# Minibinder variants against a bacterial mobilisation domain

Target, a mobilisation domain-containing protein from Bacillota: MKRTIKKQFWFSRDEAQDLQKKAKKTCLSEAALVRLLLRGYEPKEKPDDRFYDAMREFSAIGNNIHQISVKANALGFIDTQKLNSEFDRLHKFQADMERQFLRPGESNLKWQ

Starting minibinder, 79 residues: MTEREKIIKMLKDNRKVQVRFLKEALKSHAENKELAKKSKSKKKAKTYNEIADLYLDSAKYTIRIIKIVDEMIEELEAQ

Computed backbone of the complex, before any changes:
């Protein structure tokens, strides 16, 4: 297969040195290393901005649940275990949404 | 099942959890308002009202989450 399309990029000095060093370590040209990384890399799409709005509301609920627990304990006994159990169920679904919509760690995309 | 269909199912399942939490928060709001009315202590009545207000705020936040989730579902289903 012939390569007929040229792409040009600007790099900082440190980025260019890092690319050169990694290509040398792998015994590849810089172009070959870039092509190899493209084949092994599947970027996730940017999460929907509305997802972050929902996470802010979840955080506000979490803060309120904590305050309720403190105030209920000051009154003696209210069944805070039931309340915490329901919040834990919400947290599990929130974590599932985060895994679906957020990149696993920013190191997968940000610093390669 | 397509990836889009998987995301829609996950969002709908999450929506059900949010609706359940909303119902429980509104119930707890009402219960704490009643406890405040029945309390003999001014201090306890104030605390019950504070707890009730926190549950109501949590219900409002949950409604906003449901609205966001519904918008995401609607958009994906229109594709």

The site was largely helical, with target hydrophobic residues such as Phe58, Ile61, Ile68, Leu90, Met97 and Phe101 set among charged ones, including Arg50, Glu57, Lys71 and Arg89. Binder helix 1 lay mainly along the target's Arg89–Phe101 stretch, while helix 2 ran from target Leu75 toward Asp48.

All structures and effects of mutations were computed, not measured by experiment. Each variant was built on the template, the best design up to that point, and ranked against it.

## The helix 1 face

Met10→Leu changed a helix 1 residue that rested against target Met97, Gln100 and Phe101. The ranking was essentially unchanged, so the template stayed. Leucine kept Met97 and Gln100 but lost Phe101, suggesting that a shorter hydrophobic side chain was adequate here.

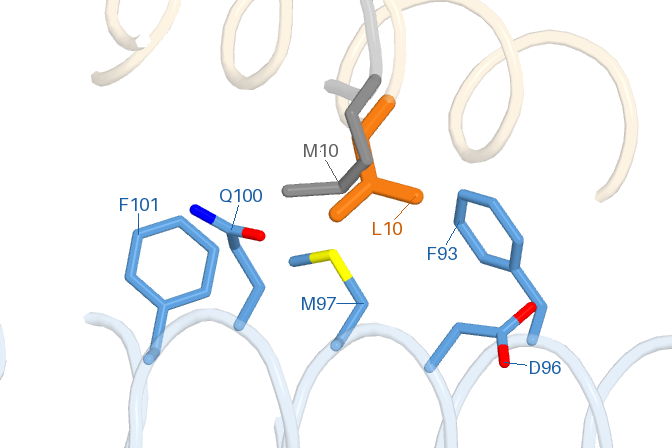
Met10→Leu, with the old side chain in gray, the new one in orange and target Phe93, Asp96, Met97, Gln100 and Phe101 in blue. In every panel, a dashed line is a polar contact in that particular model; the text follows the consensus of the predictions, so the two can differ.

Glu24→Leu, farther along helix 1, replaced a residue that only grazed target Lys82. This variant ranked better and became the template. Leucine settled against target Lys82, Leu83 and Glu86, while binder Arg20 gained a salt bridge to Glu86 and binder Asp13 met target Phe93. Leucine probably suited Leu83 and the carbon stems of its charged neighbours, and removing an acid near Glu86 may also have helped.

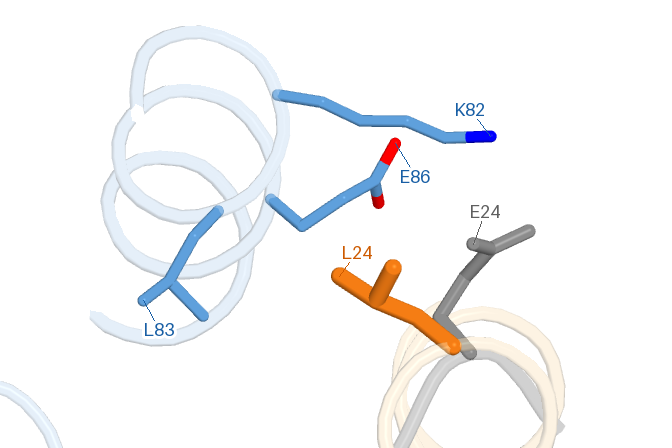
Glu24→Leu beside target Lys82, Leu83 and Glu86.

## Helix 2 and the binder's ends

Glu3→Asp/Met72→Gln altered both ends of the binder. Glu3 had hydrogen-bonded to target Gln100, and Met72 had lain against target Asp48, Arg50 and Phe51. The pair ranked far worse and was dropped. The binder adopted a different pose, with Asp3 brushing target Cys27 and Gln72 hydrogen-bonding to the backbone of target Leu102. Either the shorter acid or the loss of hydrophobic character at position 72 could have been responsible.

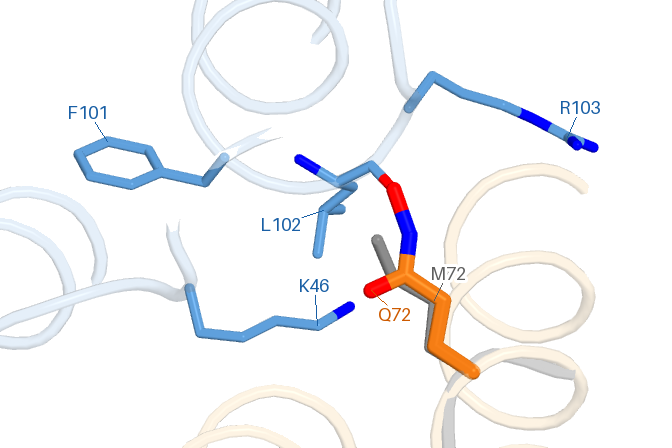
Met72→Gln near target Lys46, Phe101, Leu102 and Arg103, with the old binder overlaid on the new pose.

Leu54→Lys/Asp57→Glu lay midway along helix 2. Leu54 had contacted target Asn64, Gln67, Ile68 and Lys71, with a backbone hydrogen bond to Asn64, which binder Asp57 scarcely reached. The result ranked far worse, and the template was kept. In a shifted pose, Lys54 met target Phe87 and Glu57 met target His91. A positive charge may have been unwelcome beside target Ile68 and Lys71, although neither mutation was tested alone.

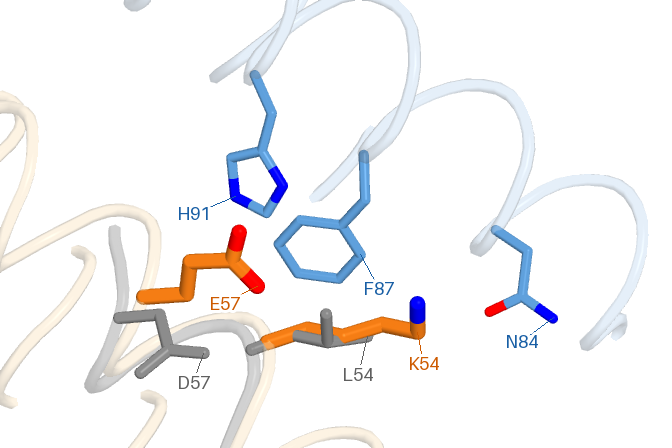
Leu54→Lys/Asp57→Glu near target Asn84, Phe87 and His91, with the old binder superimposed on the new pose.

Arg64→Lys exchanged the helix 2 residue that formed a salt bridge with target Glu57. It ranked level with the template and was not adopted. Lysine still touched Glu57 but made no salt bridge, and binder Thr47 lost target Lys71. That bridge therefore seemed to contribute little.

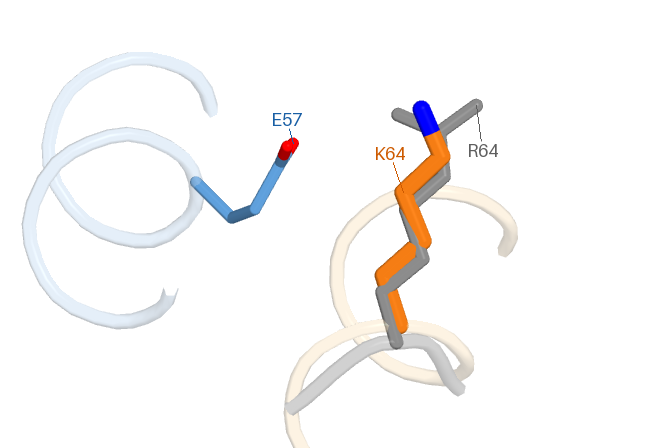
Arg64→Lys opposite target Glu57.

Leu54→Ala trimmed the side chain lying among target Asn64, Gln67, Ile68 and Lys71. Alanine ranked worse, so leucine stayed. The backbone hydrogen bond and the contacts with Asn64 and Ile68 survived, but those with Gln67 and Lys71 disappeared. Leucine's nonpolar reach across this patch was probably what mattered.

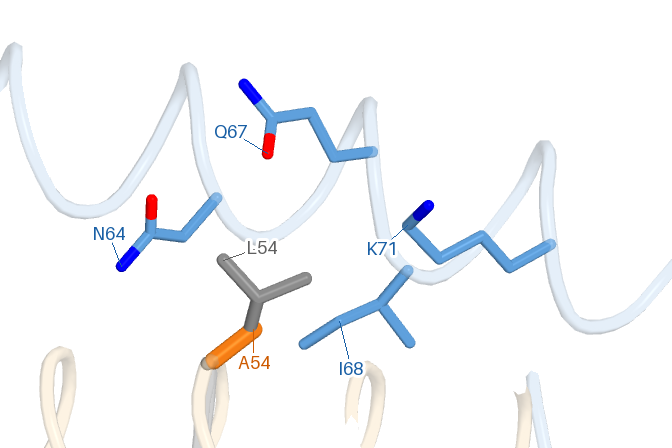
Leu54→Ala among target Asn64, Gln67, Ile68 and Lys71.

Met72→Asp/Glu75→Trp changed the end of helix 2. Met72 had touched target Asp48, Arg50 and Phe51, while Glu75 had paired with Arg50 close to the like-charged Asp48. This variant ranked far worse and was discarded. The pose moved, Trp75 found no stable partner, and helix 1 lost contacts with target Phe93 and Gln100. Asp72 formed a salt bridge with Arg50 but sat near Asp48. Charge repulsion, lost packing and removal of the Glu75 bridge were all plausible causes.

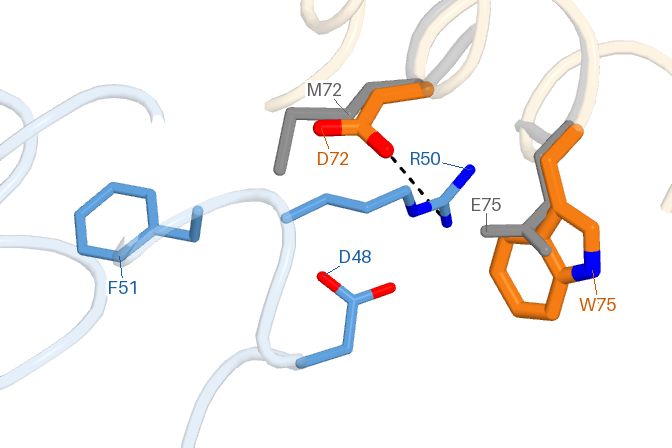
Met72→Asp/Glu75→Trp beside target Asp48, Arg50 and Phe51.

## Hydrophobic contacts toward the ends of the site

Ile7→Phe enlarged a helix 1 residue resting on target Gln100. The ranking hardly moved, and isoleucine was retained. Phenylalanine also reached target Phe101 and binder Met10 gained target Asp96, but binder Met72 lost target Phe51. These changes may have offset one another.

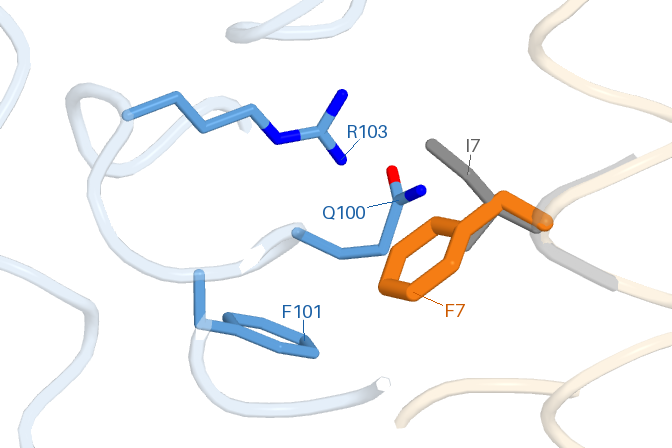
Ile7→Phe near target Gln100, Phe101 and Arg103, with the old binder overlaid on the new pose.

Tyr48→Phe removed the hydroxyl from a ring that leaned on target Leu75, early in helix 2. It ranked about the same, leaving the template unchanged. Phe48 kept Leu75, and both it and binder Leu35 reached target Phe77. The hydroxyl appeared dispensable.

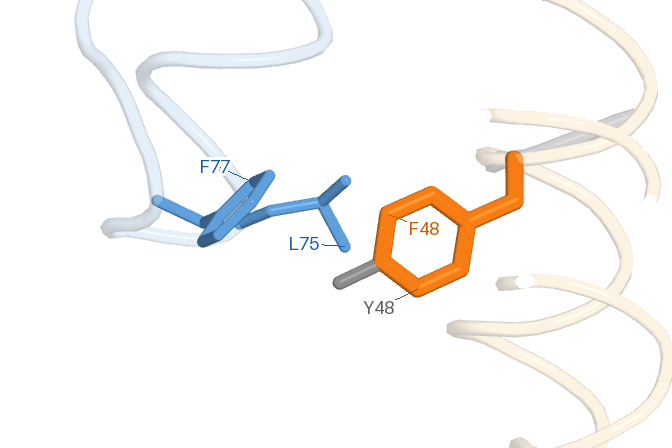
Tyr48→Phe against target Leu75 and Phe77.

Met10→Ala/Ile68→Pro affected both helices. Met10 had covered target Met97 and Gln100, and Ile68 had contacted target Arg50, Asp53 and Ala54. Together the mutations ranked far worse and were set aside. Ala10 only skimmed Gln100, which binder Ile7 also lost, and Pro68 retained just Arg50. Reduced packing was a likely cause, as was proline's tendency to disrupt a helix, but their shares could not be separated.

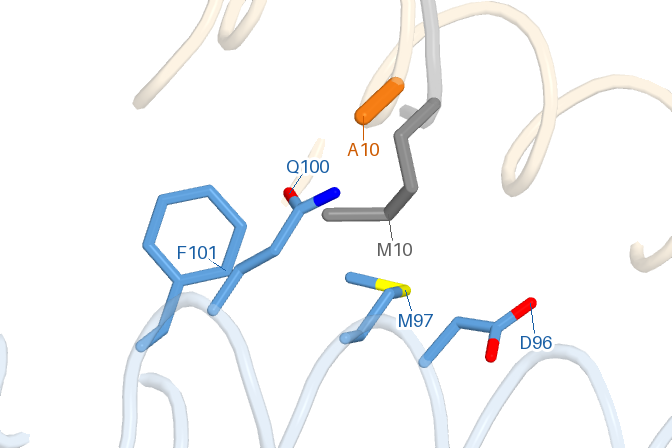
Met10→Ala near target Asp96, Met97, Gln100 and Phe101.

Met10→Glu/Arg20→Lys replaced the same methionine, beside target Met97 and Gln100, and a helix 1 arginine that bridged to target Glu86 alongside target Arg89. The combination ranked far worse and was not kept. The pose shifted and Glu10 barely reached Gln100, whereas Lys20 preserved the salt bridge. This pointed to the acid in a hydrophobic position, without excluding an effect of the lysine.

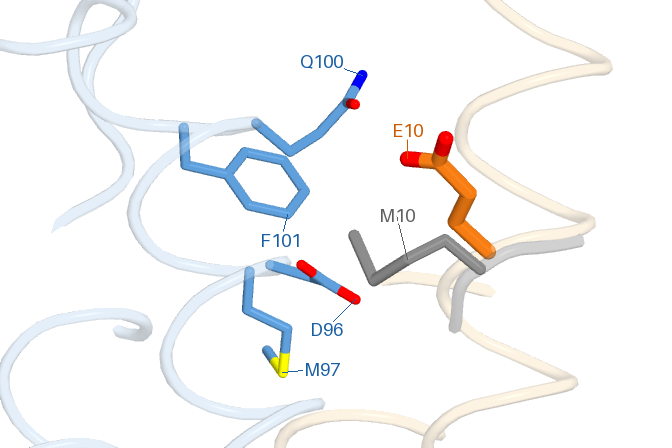
Met10→Glu near target Asp96, Met97, Gln100 and Phe101.

## Around target Glu86, Leu90 and Phe93

Gln18→Leu/Met72→Phe changed a helix 1 residue touching target Leu90 and the helix 2 residue beside target Asp48, Arg50 and Phe51. The pair ranked better, and both mutations entered the template. Leu18 contacted target Leu90 and Phe93. Phe72 kept Asp48 and Arg50 and traded Phe51 for target Met97 and Phe101, while neighbouring helix 1 contacts rearranged around Phe93. Fuller hydrophobic coverage probably helped, though neither mutation could be credited alone.

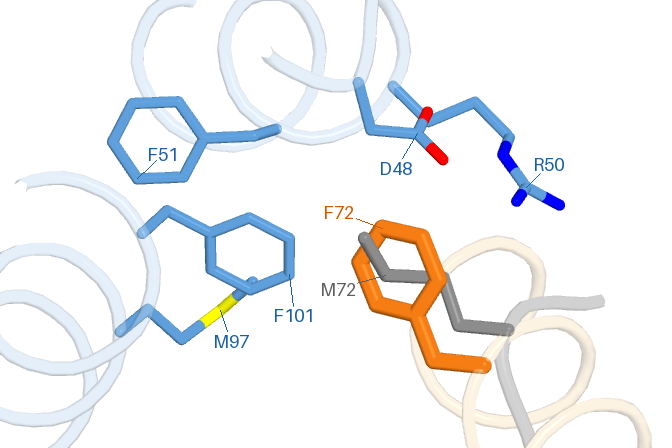
Met72→Phe among target Asp48, Arg50, Phe51, Met97 and Phe101.

Leu24→Phe placed a ring where leucine now touched target Leu83 and Glu86. There was no appreciable change in rank, and leucine remained. Phenylalanine kept both partners and added target Lys82, but binder Met10 and Leu11 lost target Phe93 amid other rearrangements. Either hydrophobic side chain seemed sufficient.

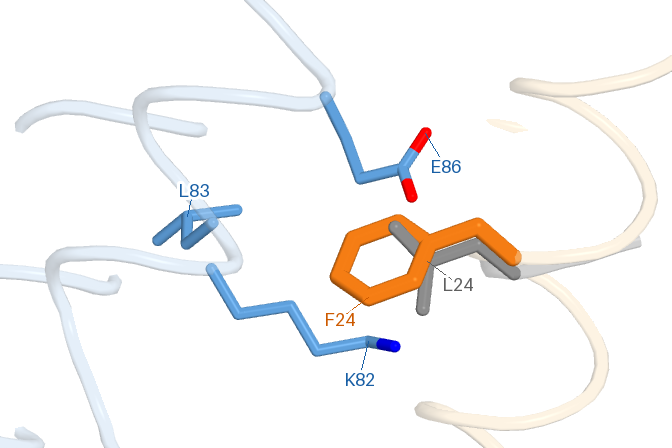
Leu24→Phe beside target Lys82, Leu83 and Glu86.

Asn14→Trp/Tyr55→Leu enlarged a helix 1 residue facing target Phe93 and shrank a helix 2 residue on target Ile68 and Leu83. The variant ranked worse and was dropped. Both new side chains kept those partners, but binder Met10 and Leu18 lost Phe93, and binder Phe72 lost target Phe101. Tryptophan may have crowded its neighbours, although the missing tyrosine could also have mattered.

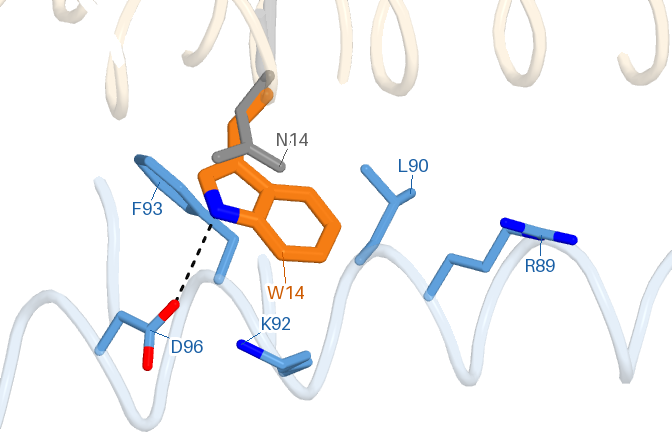
Asn14→Trp near target Arg89, Leu90, Lys92, Phe93 and Asp96.

Val17→Tyr/Phe21→Ala redistributed bulk along helix 1. Val17 had touched target Arg89 and Leu90, and Phe21 had reached target Ile61, Ile65, Glu86 and Leu90. The pair ranked on a par with the template, which was retained. Tyr17 contacted only Arg89, and Ala21 met target Phe87 and Leu90. Elsewhere, binder Met10 and Leu11 gained target Met97, and binder Phe72 gained target Phe51, perhaps compensating for the lost ring contacts.

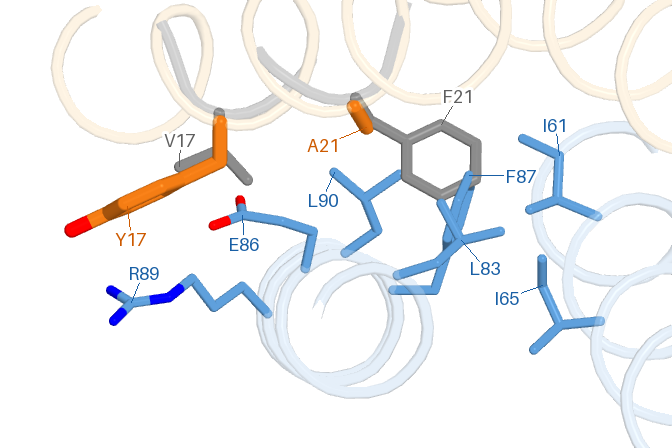
Val17→Tyr/Phe21→Ala with target Ile61, Ile65, Glu86, Phe87, Arg89 and Leu90.

Asn14→Gly removed the side chain lying against target Phe93. Glycine ranked better and was carried into the template. It scarcely touched Phe93, but binder Met10 and Leu11 gained target Met97, while binder Arg20 came near the like-charged target Lys82. Although glycine usually destabilises helices, the freed space may have let helix 1 seat more closely. The contacts alone did not settle the reason.

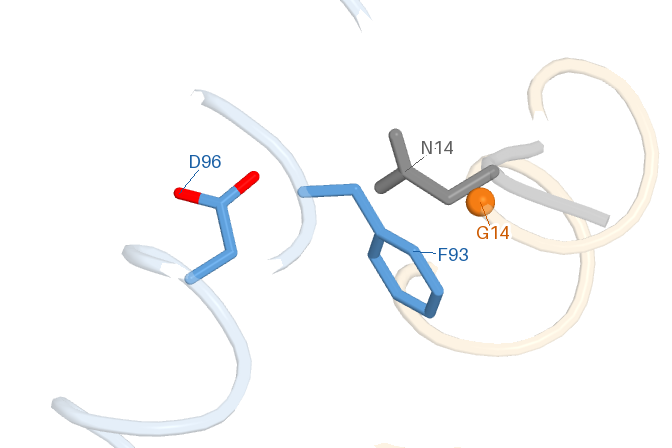
Asn14→Gly beside target Phe93 and Asp96.

Arg20→Tyr replaced the residue that formed a salt bridge with target Glu86 near the positive target Lys82 and Arg89. The ranking held steady, so arginine stayed. Tyrosine lay against Glu86 and hydrogen-bonded to Lys82. That bond and the relief of repulsion plausibly balanced the lost bridge.

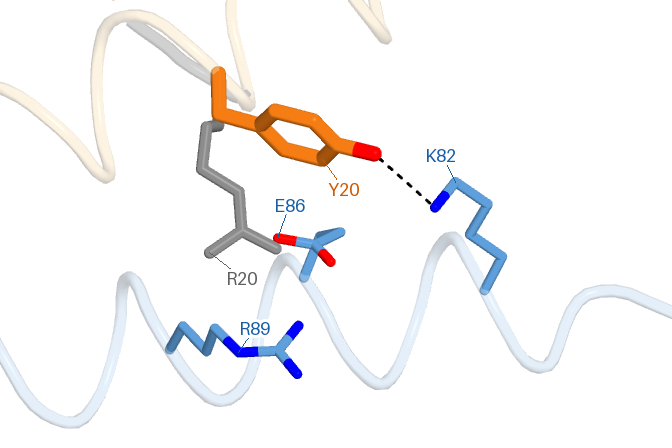
Arg20→Tyr among target Lys82, Glu86 and Arg89.

## The whole interface

The best design carried Asn14→Gly/Gln18→Leu/Glu24→Leu/Met72→Phe. It ranked far better than the start, and its interface was predicted with confidence.

Final sequence: MTEREKIIKMLKDGRKVLVRFLKLALKSHAENKELAKKSKSKKKAKTYNEIADLYLDSAKYTIRIIKIVDEFIEELEAQ

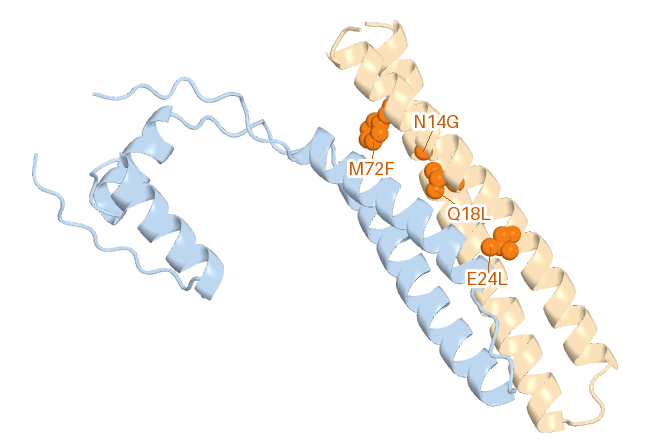
The final complex, with the target in pale blue, the binder in pale orange and side chains differing from the start as orange spheres.

The predictions favored a hydrophobic face spanning both binder helices. On helix 1, this meant methionine or leucine at position 10 against target Met97 and Gln100, leucine or phenylalanine at 24 against target Leu83, and glycine at 14 opposite target Phe93. On helix 2, leucine was preferred at 54, across target Asn64, Gln67, Ile68 and Lys71. Binder Leu18 and Phe72 were favored as a pair, covering target Leu90, Phe93, Met97 and Phe101. Binder positions 7, 20, 48 and 64 tolerated the substitutions tried, as did 17 and 21 when changed together.

The predictions argued against trimming binder Leu54 to alanine. On the less specific evidence of paired mutations, they also disfavored alanine or an acid at 10, lysine at 54, a polar or acidic residue at 72, proline within helix 2, and tryptophan at 14 combined with leucine at 55.